Nanobody interface review: the molybdopterin synthase sulfur carrier subunit

The surface covered by the starting nanobody ran from an exposed strand, through a loop, to a largely hydrophobic helix with acidic residues around its end. It belonged to the molybdopterin synthase sulfur carrier subunit of an unclassified Phenylobacterium. All structures and binding outcomes described here were computed, and none was measured in an assay.

Target sequence: MTTTACAPPRPAGLPSAALHVLFFGKVADQFGRSLHLVIPPQGCPLSAVKSALADLVDGGAQALSASGVRAAVAQELVLDDTAWVRPGQEVAFFSAFSGG

Starting nanobody: QVQLVESGGGLVQAGGSLRLSCAASGRTISGYLMGWFRQAPGKEREIVGAITPDGDFQYYADSVRGRVTISRDYAQNTVYLQMNSLKPEDTAVYYCAAADSSREIRGLRPSGYDYWGQGTQVTVSS

Structure prediction before any mutation:
């Protein structure tokens, strides 16, 4: 059954759909409110998204690993960083300590 | 040491396309975060997009998202910027930049990059 979930990737002739990444609370101080990240067409684990974001933003690794930072994929809280994300989805990061 | 040389700039009509190249020498760039930046007259140098060292992830600024694509050819040690649907506001000098993955501070600002090319002019006429 899960083999259908591994359906062929979209044709290479189109731009890859981006992951829409949203940031709430204190993590937004480093990343802003949102950005779009192009990810592999077959998807990737959330840990890979976090690693890519850490490469892209000053202080990003520390901000995303801080205590109390949670993530949601497609509006569902994730249990850990092995959660699979796919192009076109929305990923949100938020901290227990919002704003300032 | 990494040396970067941009090419492919020029004059193009609005709505047209250009492909910029960034040829690297001295070392392979496969372990580097690669960025494309641009600077219009009287403005600060700004990010256009970036591609992670493994090539699997890319970022694009909102002003160009959907119109540009960063890619690379590891055999030629070259990074490309394909620009489509060009607008007069895309007129700028375009720079290729490289950051070692070991840097503590990397990312979307010019200060995060160790090596820079000389730039190539892109002019978009209406």
């Amino acid at each position: 059954m899960t083999t259908t979930a591994c359906a062929p990737p979209r044709p290479a002739g189109l731009p890859s759909a981006a992951l829409h990444v949203l940031f709430f609370g204190k993590v937004a101080d480093q990343f802003g409110r949102s950005l779009h990240l192009v990810i592999p067409p077959q998807g990737c684990p959330l840990s890979a998204v976090k690693s890519a974001l850490a490469d892209l933003v000053d202080g990003g690794a520390q901000a995303l690993s801080a205590s109390g930072v949670r993530a949601a994929v497609a509006q569902e809280l994730v249990l850990d960083d092995t959660a699979w994300v796919r192009p076109g989805q929305e990923v949100a990061f938020f901290s227990a300590f919002s704003g300032g | 040491q990494v040396q970067l040389v941009e090419s492919g700039g020029g004059l193009v009509q609005a709505g047209g396309s250009l492909r910029l190249s960034c040829a690297a020498s001295g070392r392979t760039i496969s372990g580097y975060l690669m960025g494309w930046f641009r600077q219009a007259p009287g403005k600060e140098r700004e990010i256009v997009g970036a591609i992670t060292p493994d090539g699997d992830f890319q970022y694009y600024a909102d002003s160009v998202r959907g119109r540009v694509t960063i890619s690379r050819d590891y055999a030629q040690n070259t990074v490309y910027l394909q620009m489509n649907s060009l607008k007069p506001e895309d007129t700028a000098v375009y720079y290729c930049a490289a950051a070692d993955s070991s840097r503590e501070i990397r990312g979307l600002r010019p200060s995060g990059y160790d090596y820079w090319g000389q730039g190539t002019q892109v002019t978009v006429s209406s």

Residues are numbered sequentially along each chain, not by an antibody scheme. In the starting model, binder F57 in CDR2 lay among target L37, I39, P40, C44, A48 and A52, flanked by binder T52 on target A52 and binder D56 on target P40. Binder Q58 formed a backbone hydrogen bond with V38 of the target strand. In CDR3, binder R106 made a salt bridge to target D55, and the backbones of binder R106 and L108 bonded to those of target D58 and L56, respectively. Every mutation below was made in the binder, on the best design so far.

The first trial, E104P in CDR3, was predicted to boost binding. Neither the glutamate nor the proline had a steady contact with the target, so contacts did not explain the gain. Proline may have stiffened the loop, or removing a negative charge may have helped near an acidic surface. The mutation was carried forward.

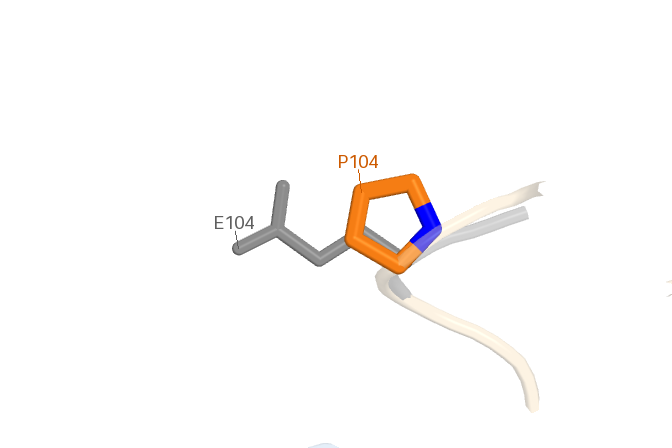
E104P, with no target residue near enough to draw; close-ups show the old side chain in gray, the new one in orange and target residues in blue. Dashes in these pictures mark polar contacts in a single prediction; the text goes by what most predictions agree on, which may be fewer bonds.

Trial 2, F57W, was predicted to bind far more weakly. The phenylalanine had filled the hydrophobic patch between the target's strand and helix, whereas the tryptophan met target A18, H36 and V38 in a different binding pose. The larger ring system probably did not fit the original site.

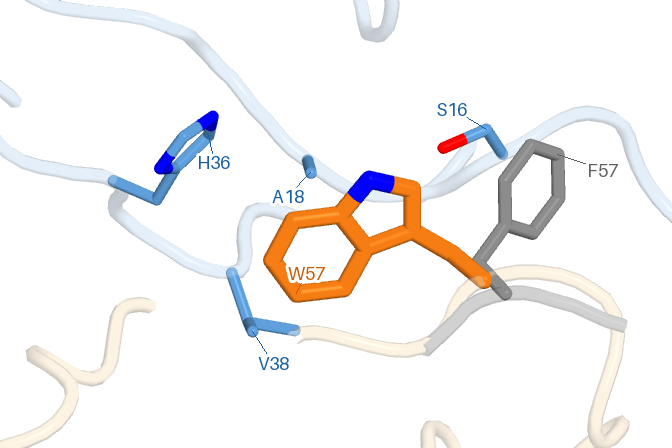
F57W, with the old binder laid onto the new pose, beside target S16, A18, H36 and V38.

In trial 3, D56S with F57K gave a large predicted loss. The variant could not be placed reliably on the target. Putting a charged lysine into the greasy site of binder F57 was a plausible cause, although the serine also replaced a residue that had rested on target P40.

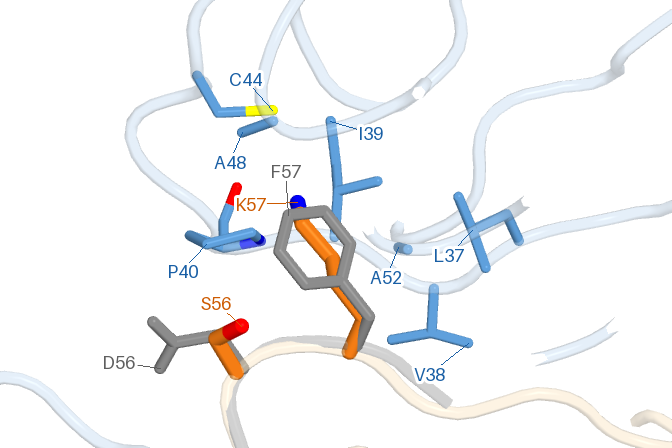
D56S and F57K overlaid on the earlier pose, near target L37, I39, P40, C44, A48 and A52.

Q58T and G107S, combined in trial 4, were expected to reduce affinity sharply. No dependable pose emerged. Binder Q58 had paired with target V38, while binder G107 had only grazed target residues D55 to D58. A glycine in a close turn may leave no room for a side chain, but the two mutations were not separated.

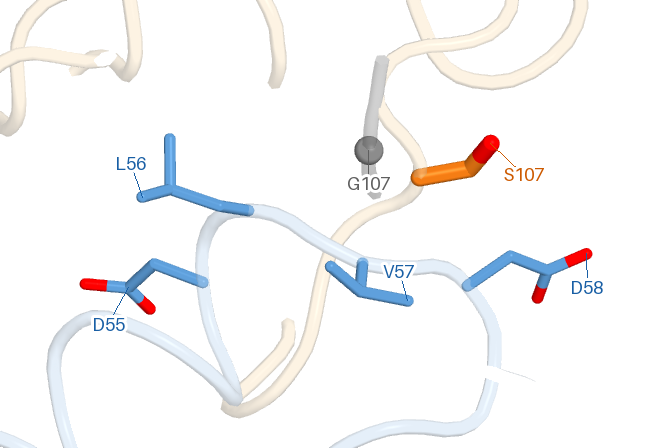
G107S overlaid on the earlier pose, near target D55, L56, V57 and D58.

Trial 5 paired L33I in CDR1 with G107D and was predicted to diminish binding greatly. The isoleucine made contact with target D55, which the leucine had only brushed, but the new aspartate sat against target D58, bringing like charges together. The pose shifted, binder R106 lost its salt bridge to target D55, and binder Y59 came off target L56. Repulsion was a likely contributor.

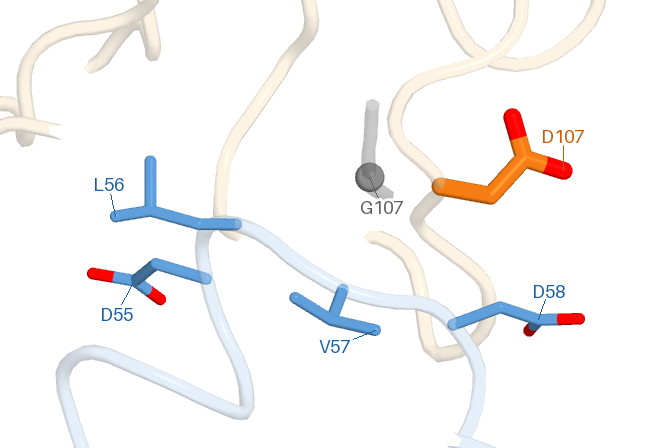
G107D beside target D55, L56, V57 and D58.

For L33V with G107I in trial 6, the prediction was again much weaker binding. The position of the nanobody became uncertain. Polar, acidic and hydrophobic replacements of binder G107 had now all accompanied large losses, suggesting a need for glycine's small size or backbone freedom, though each had come with a second mutation.

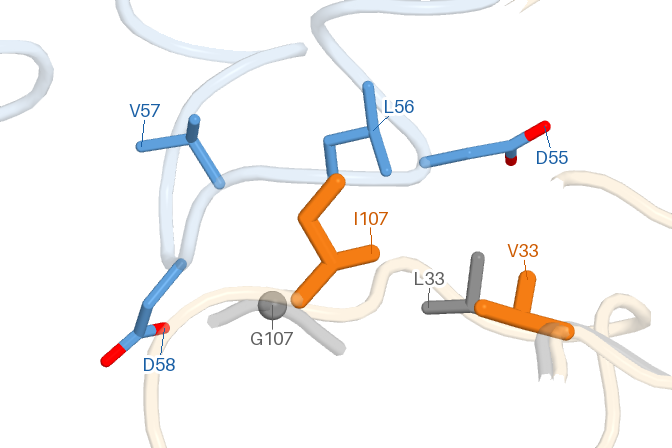
G107I and L33V overlaid on the earlier pose, near target D55, L56, V57 and D58.

Trial 7 introduced I105M and R106W, which were expected to hurt badly. Binder I105 had leaned on target D58, and the variant had no well-defined pose. Tryptophan could not reproduce the salt bridge from binder R106 to target D55, a reasonable explanation that left the methionine's share unknown.

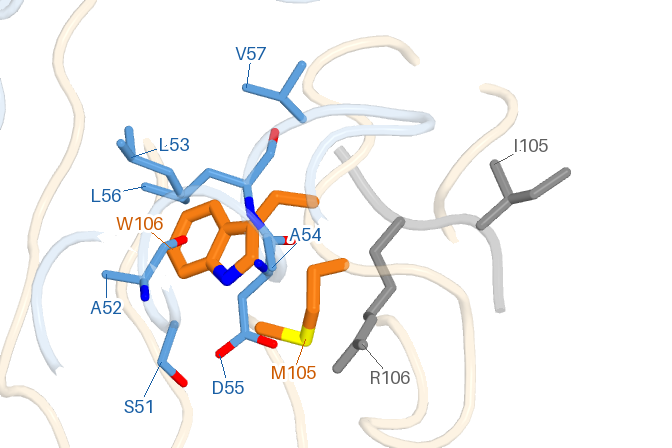
R106W and I105M overlaid on the earlier pose, near target residues S51 to V57.

A large predicted loss followed T52Y and L108K in trial 8. Binder T52 had sat against target A52, and binder L108 had both touched target L56 and bonded to its backbone. With no trustworthy model of the new complex, either crowding of the helix by tyrosine or a lysine charge beside the target's leucine could have been responsible.

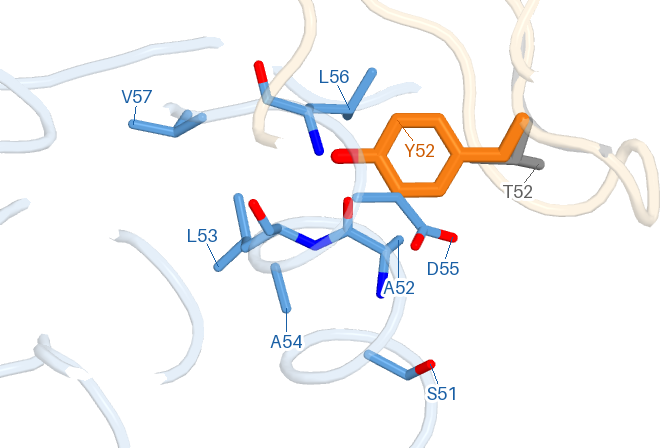
T52Y overlaid on the earlier pose, near target residues S51 to V57.

Trial 9 made Q58W alone and was predicted to bind far more weakly. The glutamine had lain against target V38 while their backbones paired, and the variant had no reliable placement. Tryptophan could in principle make the same backbone bond, so its bulk was the more likely problem.

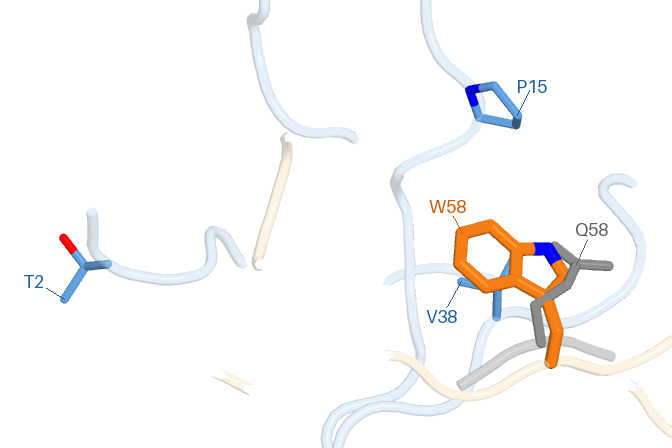
Q58W with target T2, P15 and V38.

L108W, in trial 10, was expected to reduce affinity severely. The leucine's snug contact with target L56 gave way to an unresolved binding pose. Hydrophobic character was evidently not enough, perhaps because a large ring kept the two backbones from meeting.

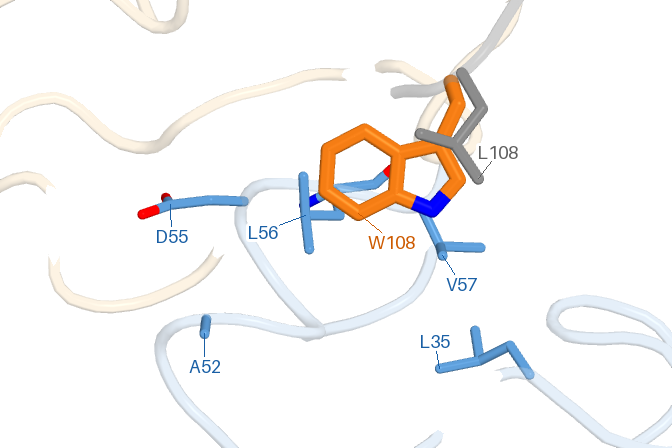
L108W overlaid on the earlier pose, near target L35, A52, D55, L56 and V57.

Trial 11 placed L108F at the same position and also produced a large predicted loss. Again the nanobody found no settled position. Even this smaller aromatic ring seemed a poor substitute for leucine's branched aliphatic shape against target L56.

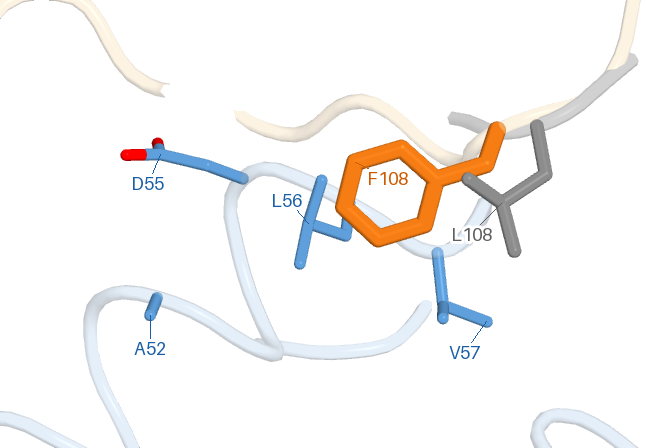
L108F overlaid on the earlier pose, near target A52, D55, L56 and V57.

In trial 12, Q58N with L108V was predicted to diminish binding steeply. Both mutations shortened a side chain at a backbone pairing site, opposite target V38 and L56 respectively, and the resulting complex was too uncertain to interpret. Smaller residues thus offered no remedy, at least in combination.

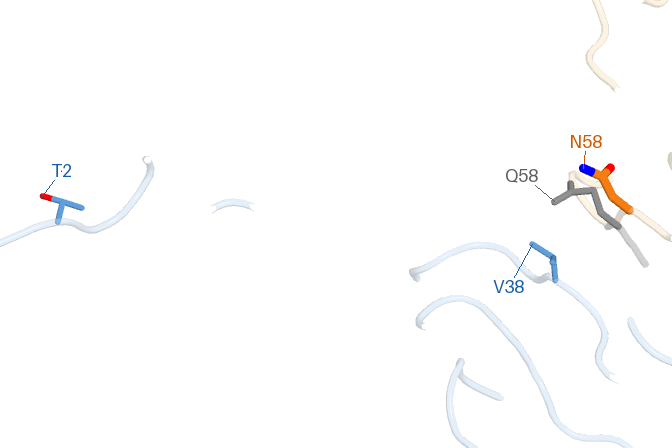
Q58N with target T2 and V38.

The single mutation R106F in trial 13 was expected to hurt greatly. It removed the positive charge that had paired with target D55, and no credible pose remained. This isolated the importance of the arginine and suggested that an aromatic ring was ill suited to the acidic end of the helix.

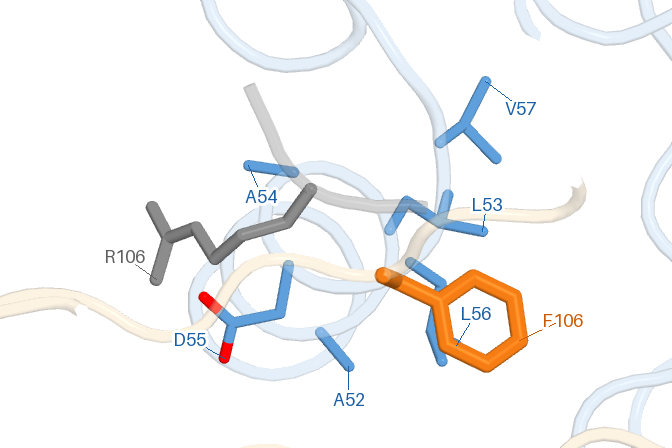
R106F overlaid on the earlier pose, near target residues A52 to V57.

Trial 14 combined F57L and R106N, with much weaker binding predicted. Leucine offered less surface to the target's hydrophobic patch, and neutral asparagine could not form the salt bridge to target D55. The model gave no firm placement, and the damage could not be divided between the two.

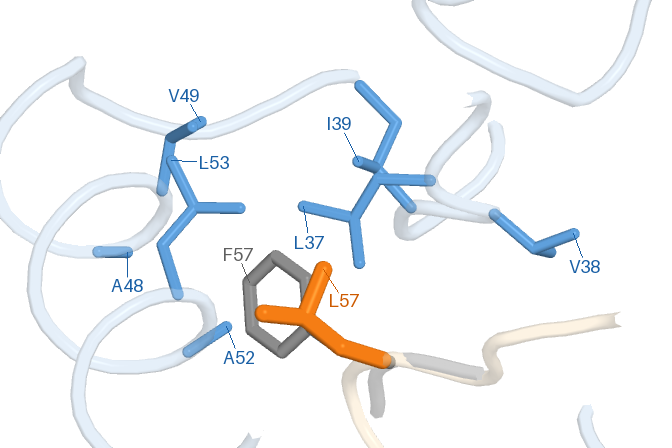
F57L overlaid on the earlier pose, near target L37, V38, I39, A48, V49, A52 and L53.

In trial 15, L33M with Q58M was predicted to bind more tightly. Binder M33 settled against target D55 and L56, which the leucine had scarcely reached. Binder M58 retained both the backbone hydrogen bond and the contact with target V38. A flexible, unbranched side chain may have reached better in the first case and given valine a less polar neighbor in the second. Neither mutation could be credited alone, and both joined E104P in the best design so far.

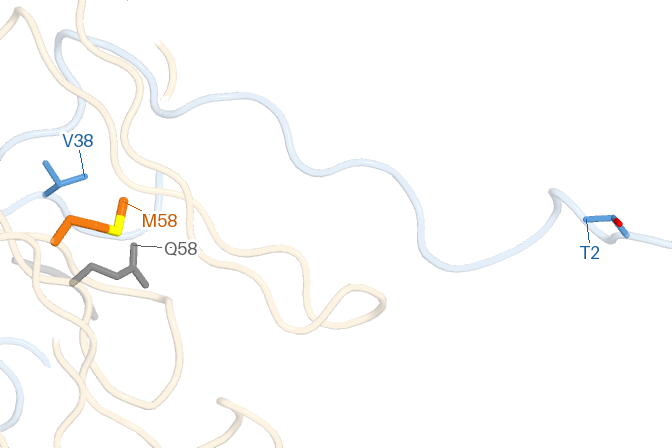
Q58M with target T2 and V38.

Trial 16 applied L108W to this updated design, and the result was a large predicted loss. As in trial 10, replacing the leucine that met target L56 left the pose undetermined. The two methionines had not made the site tolerant of tryptophan.

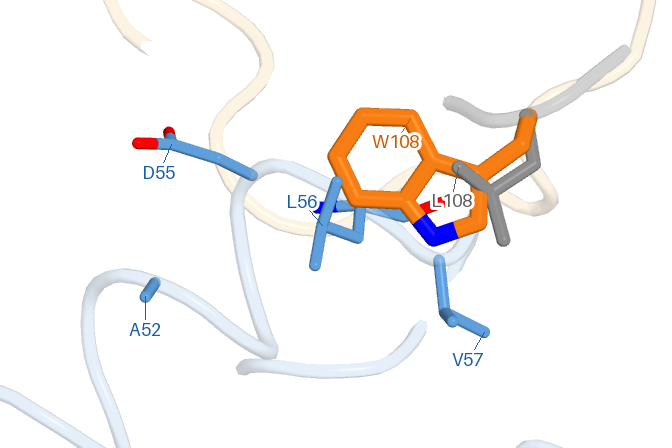
L108W overlaid on the earlier pose, near target A52, D55, L56 and V57.

I105K and R109S, made together in trial 17, were expected to enhance affinity. The isoleucine had touched target D58, whereas the lysine lay along target A54 and D55. A positive charge plausibly suited this acidic region, although the lysine made no salt bridge in the model. Binder position 109 had no steady contact before or after, and its contribution was unknown. Both mutations were kept. In this design, binder R106 formed its salt bridge with target D58 instead of D55.

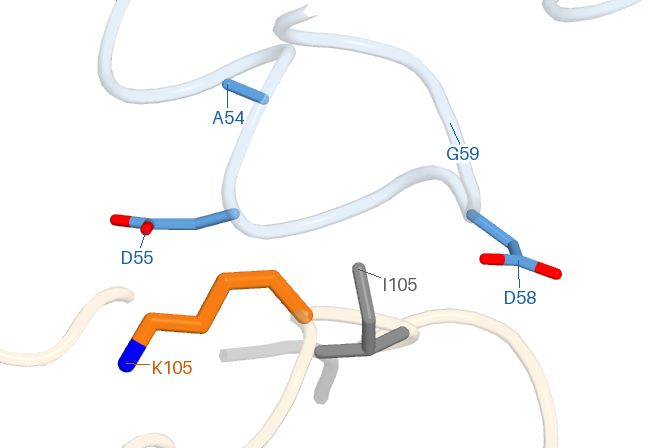
I105K with target A54, D55, D58 and G59.

Trial 18, F57V with R106K, was predicted to bind more weakly. Valine still reached target L37, I39 and A52 but lost P40, C44 and A48. Lysine stayed beside target D58 without the arginine's salt bridge, so retaining the charge did not retain the interaction. Binder Y59 gained a contact with target L37, apparently too little to compensate.

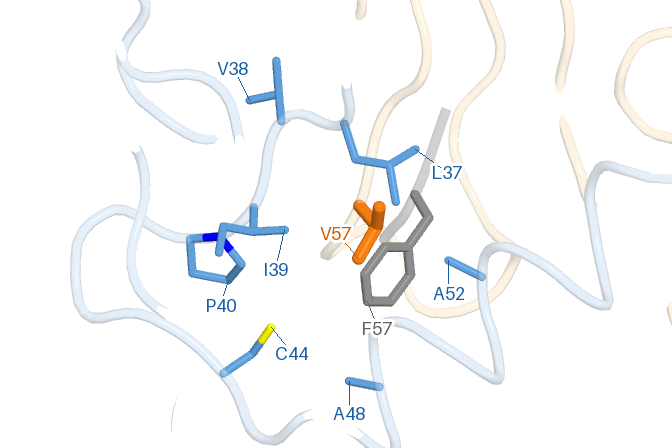
F57V with target L37, V38, I39, P40, C44, A48 and A52.

D56Y with F57Y, in trial 19, was expected to reduce affinity by a wide margin. Binder Y56 only skimmed target V38, I39 and P40, where the aspartate had rested on P40. Binder Y57 kept most of the phenylalanine's contacts but lost target A48, and in CDR3 the backbone bond from binder G107 to target D55 disappeared. The added hydroxyl may have been unwelcome in the hydrophobic site, though either tyrosine could have disturbed the fit.

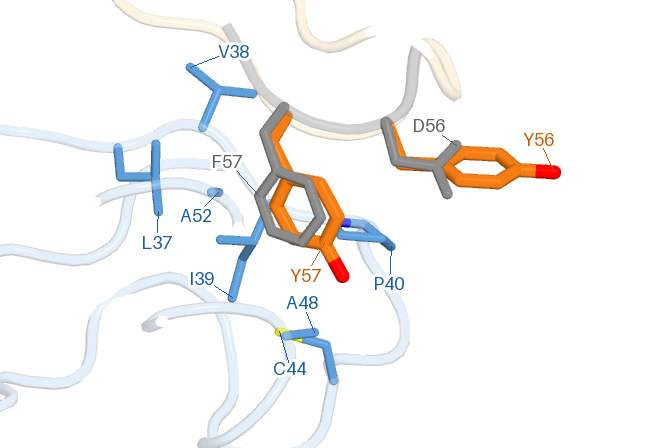
F57Y and D56Y with target L37, V38, I39, P40, C44, A48 and A52.

The best design overall was that of trial 17, carrying L33M, Q58M, E104P, I105K and R109S. It was predicted to bind far more tightly than the starting nanobody, and its interface was modelled with confidence.

Final nanobody: QVQLVESGGGLVQAGGSLRLSCAASGRTISGYMMGWFRQAPGKEREIVGAITPDGDFMYYADSVRGRVTISRDYAQNTVYLQMNSLKPEDTAVYYCAAADSSRPKRGLSPSGYDYWGQGTQVTVSS

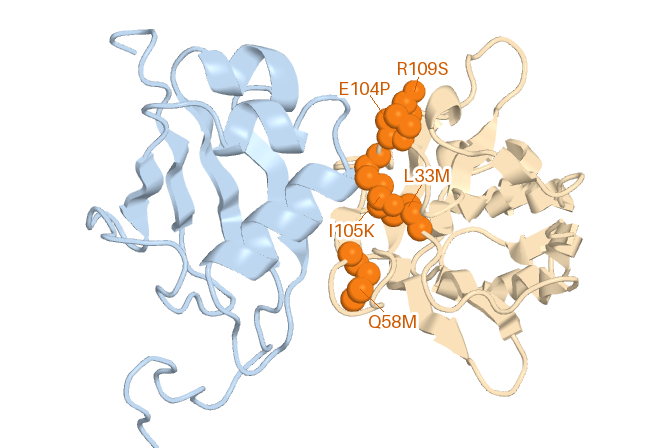
The final complex, with the target in pale blue, the binder in pale orange and side chains that differ from the start as orange spheres.

On the hydrophobic side of this target, the predictions favored phenylalanine at binder position 57, filling the patch formed by target L37, I39, P40, C44, A48 and A52. Tryptophan was disfavored on its own, and every smaller, charged or hydroxylated replacement lost ground as part of a pair. Along the strand, they favored a backbone bond to target V38 from a long, unbranched residue at binder position 58, methionine or glutamine, and not tryptophan. Binder Y60 on target V38 and binder R65 on target H36 supported this edge but were never varied.

At the end of the helix, the predictions favored arginine at binder position 106 for a salt bridge to target D55 or D58, glycine at 107 with backbone bonds to target D55 and L56, and leucine at 108 against target L56. Methionine at binder position 33 and lysine at 105 suited this region too, though each arrived with a partner, and proline at 104 was favored without touching the target. The changes to avoid were aromatic rings at binder positions 106 and 108 and, on the evidence of paired mutations, any side chain at 107, especially an acidic one beside target D58.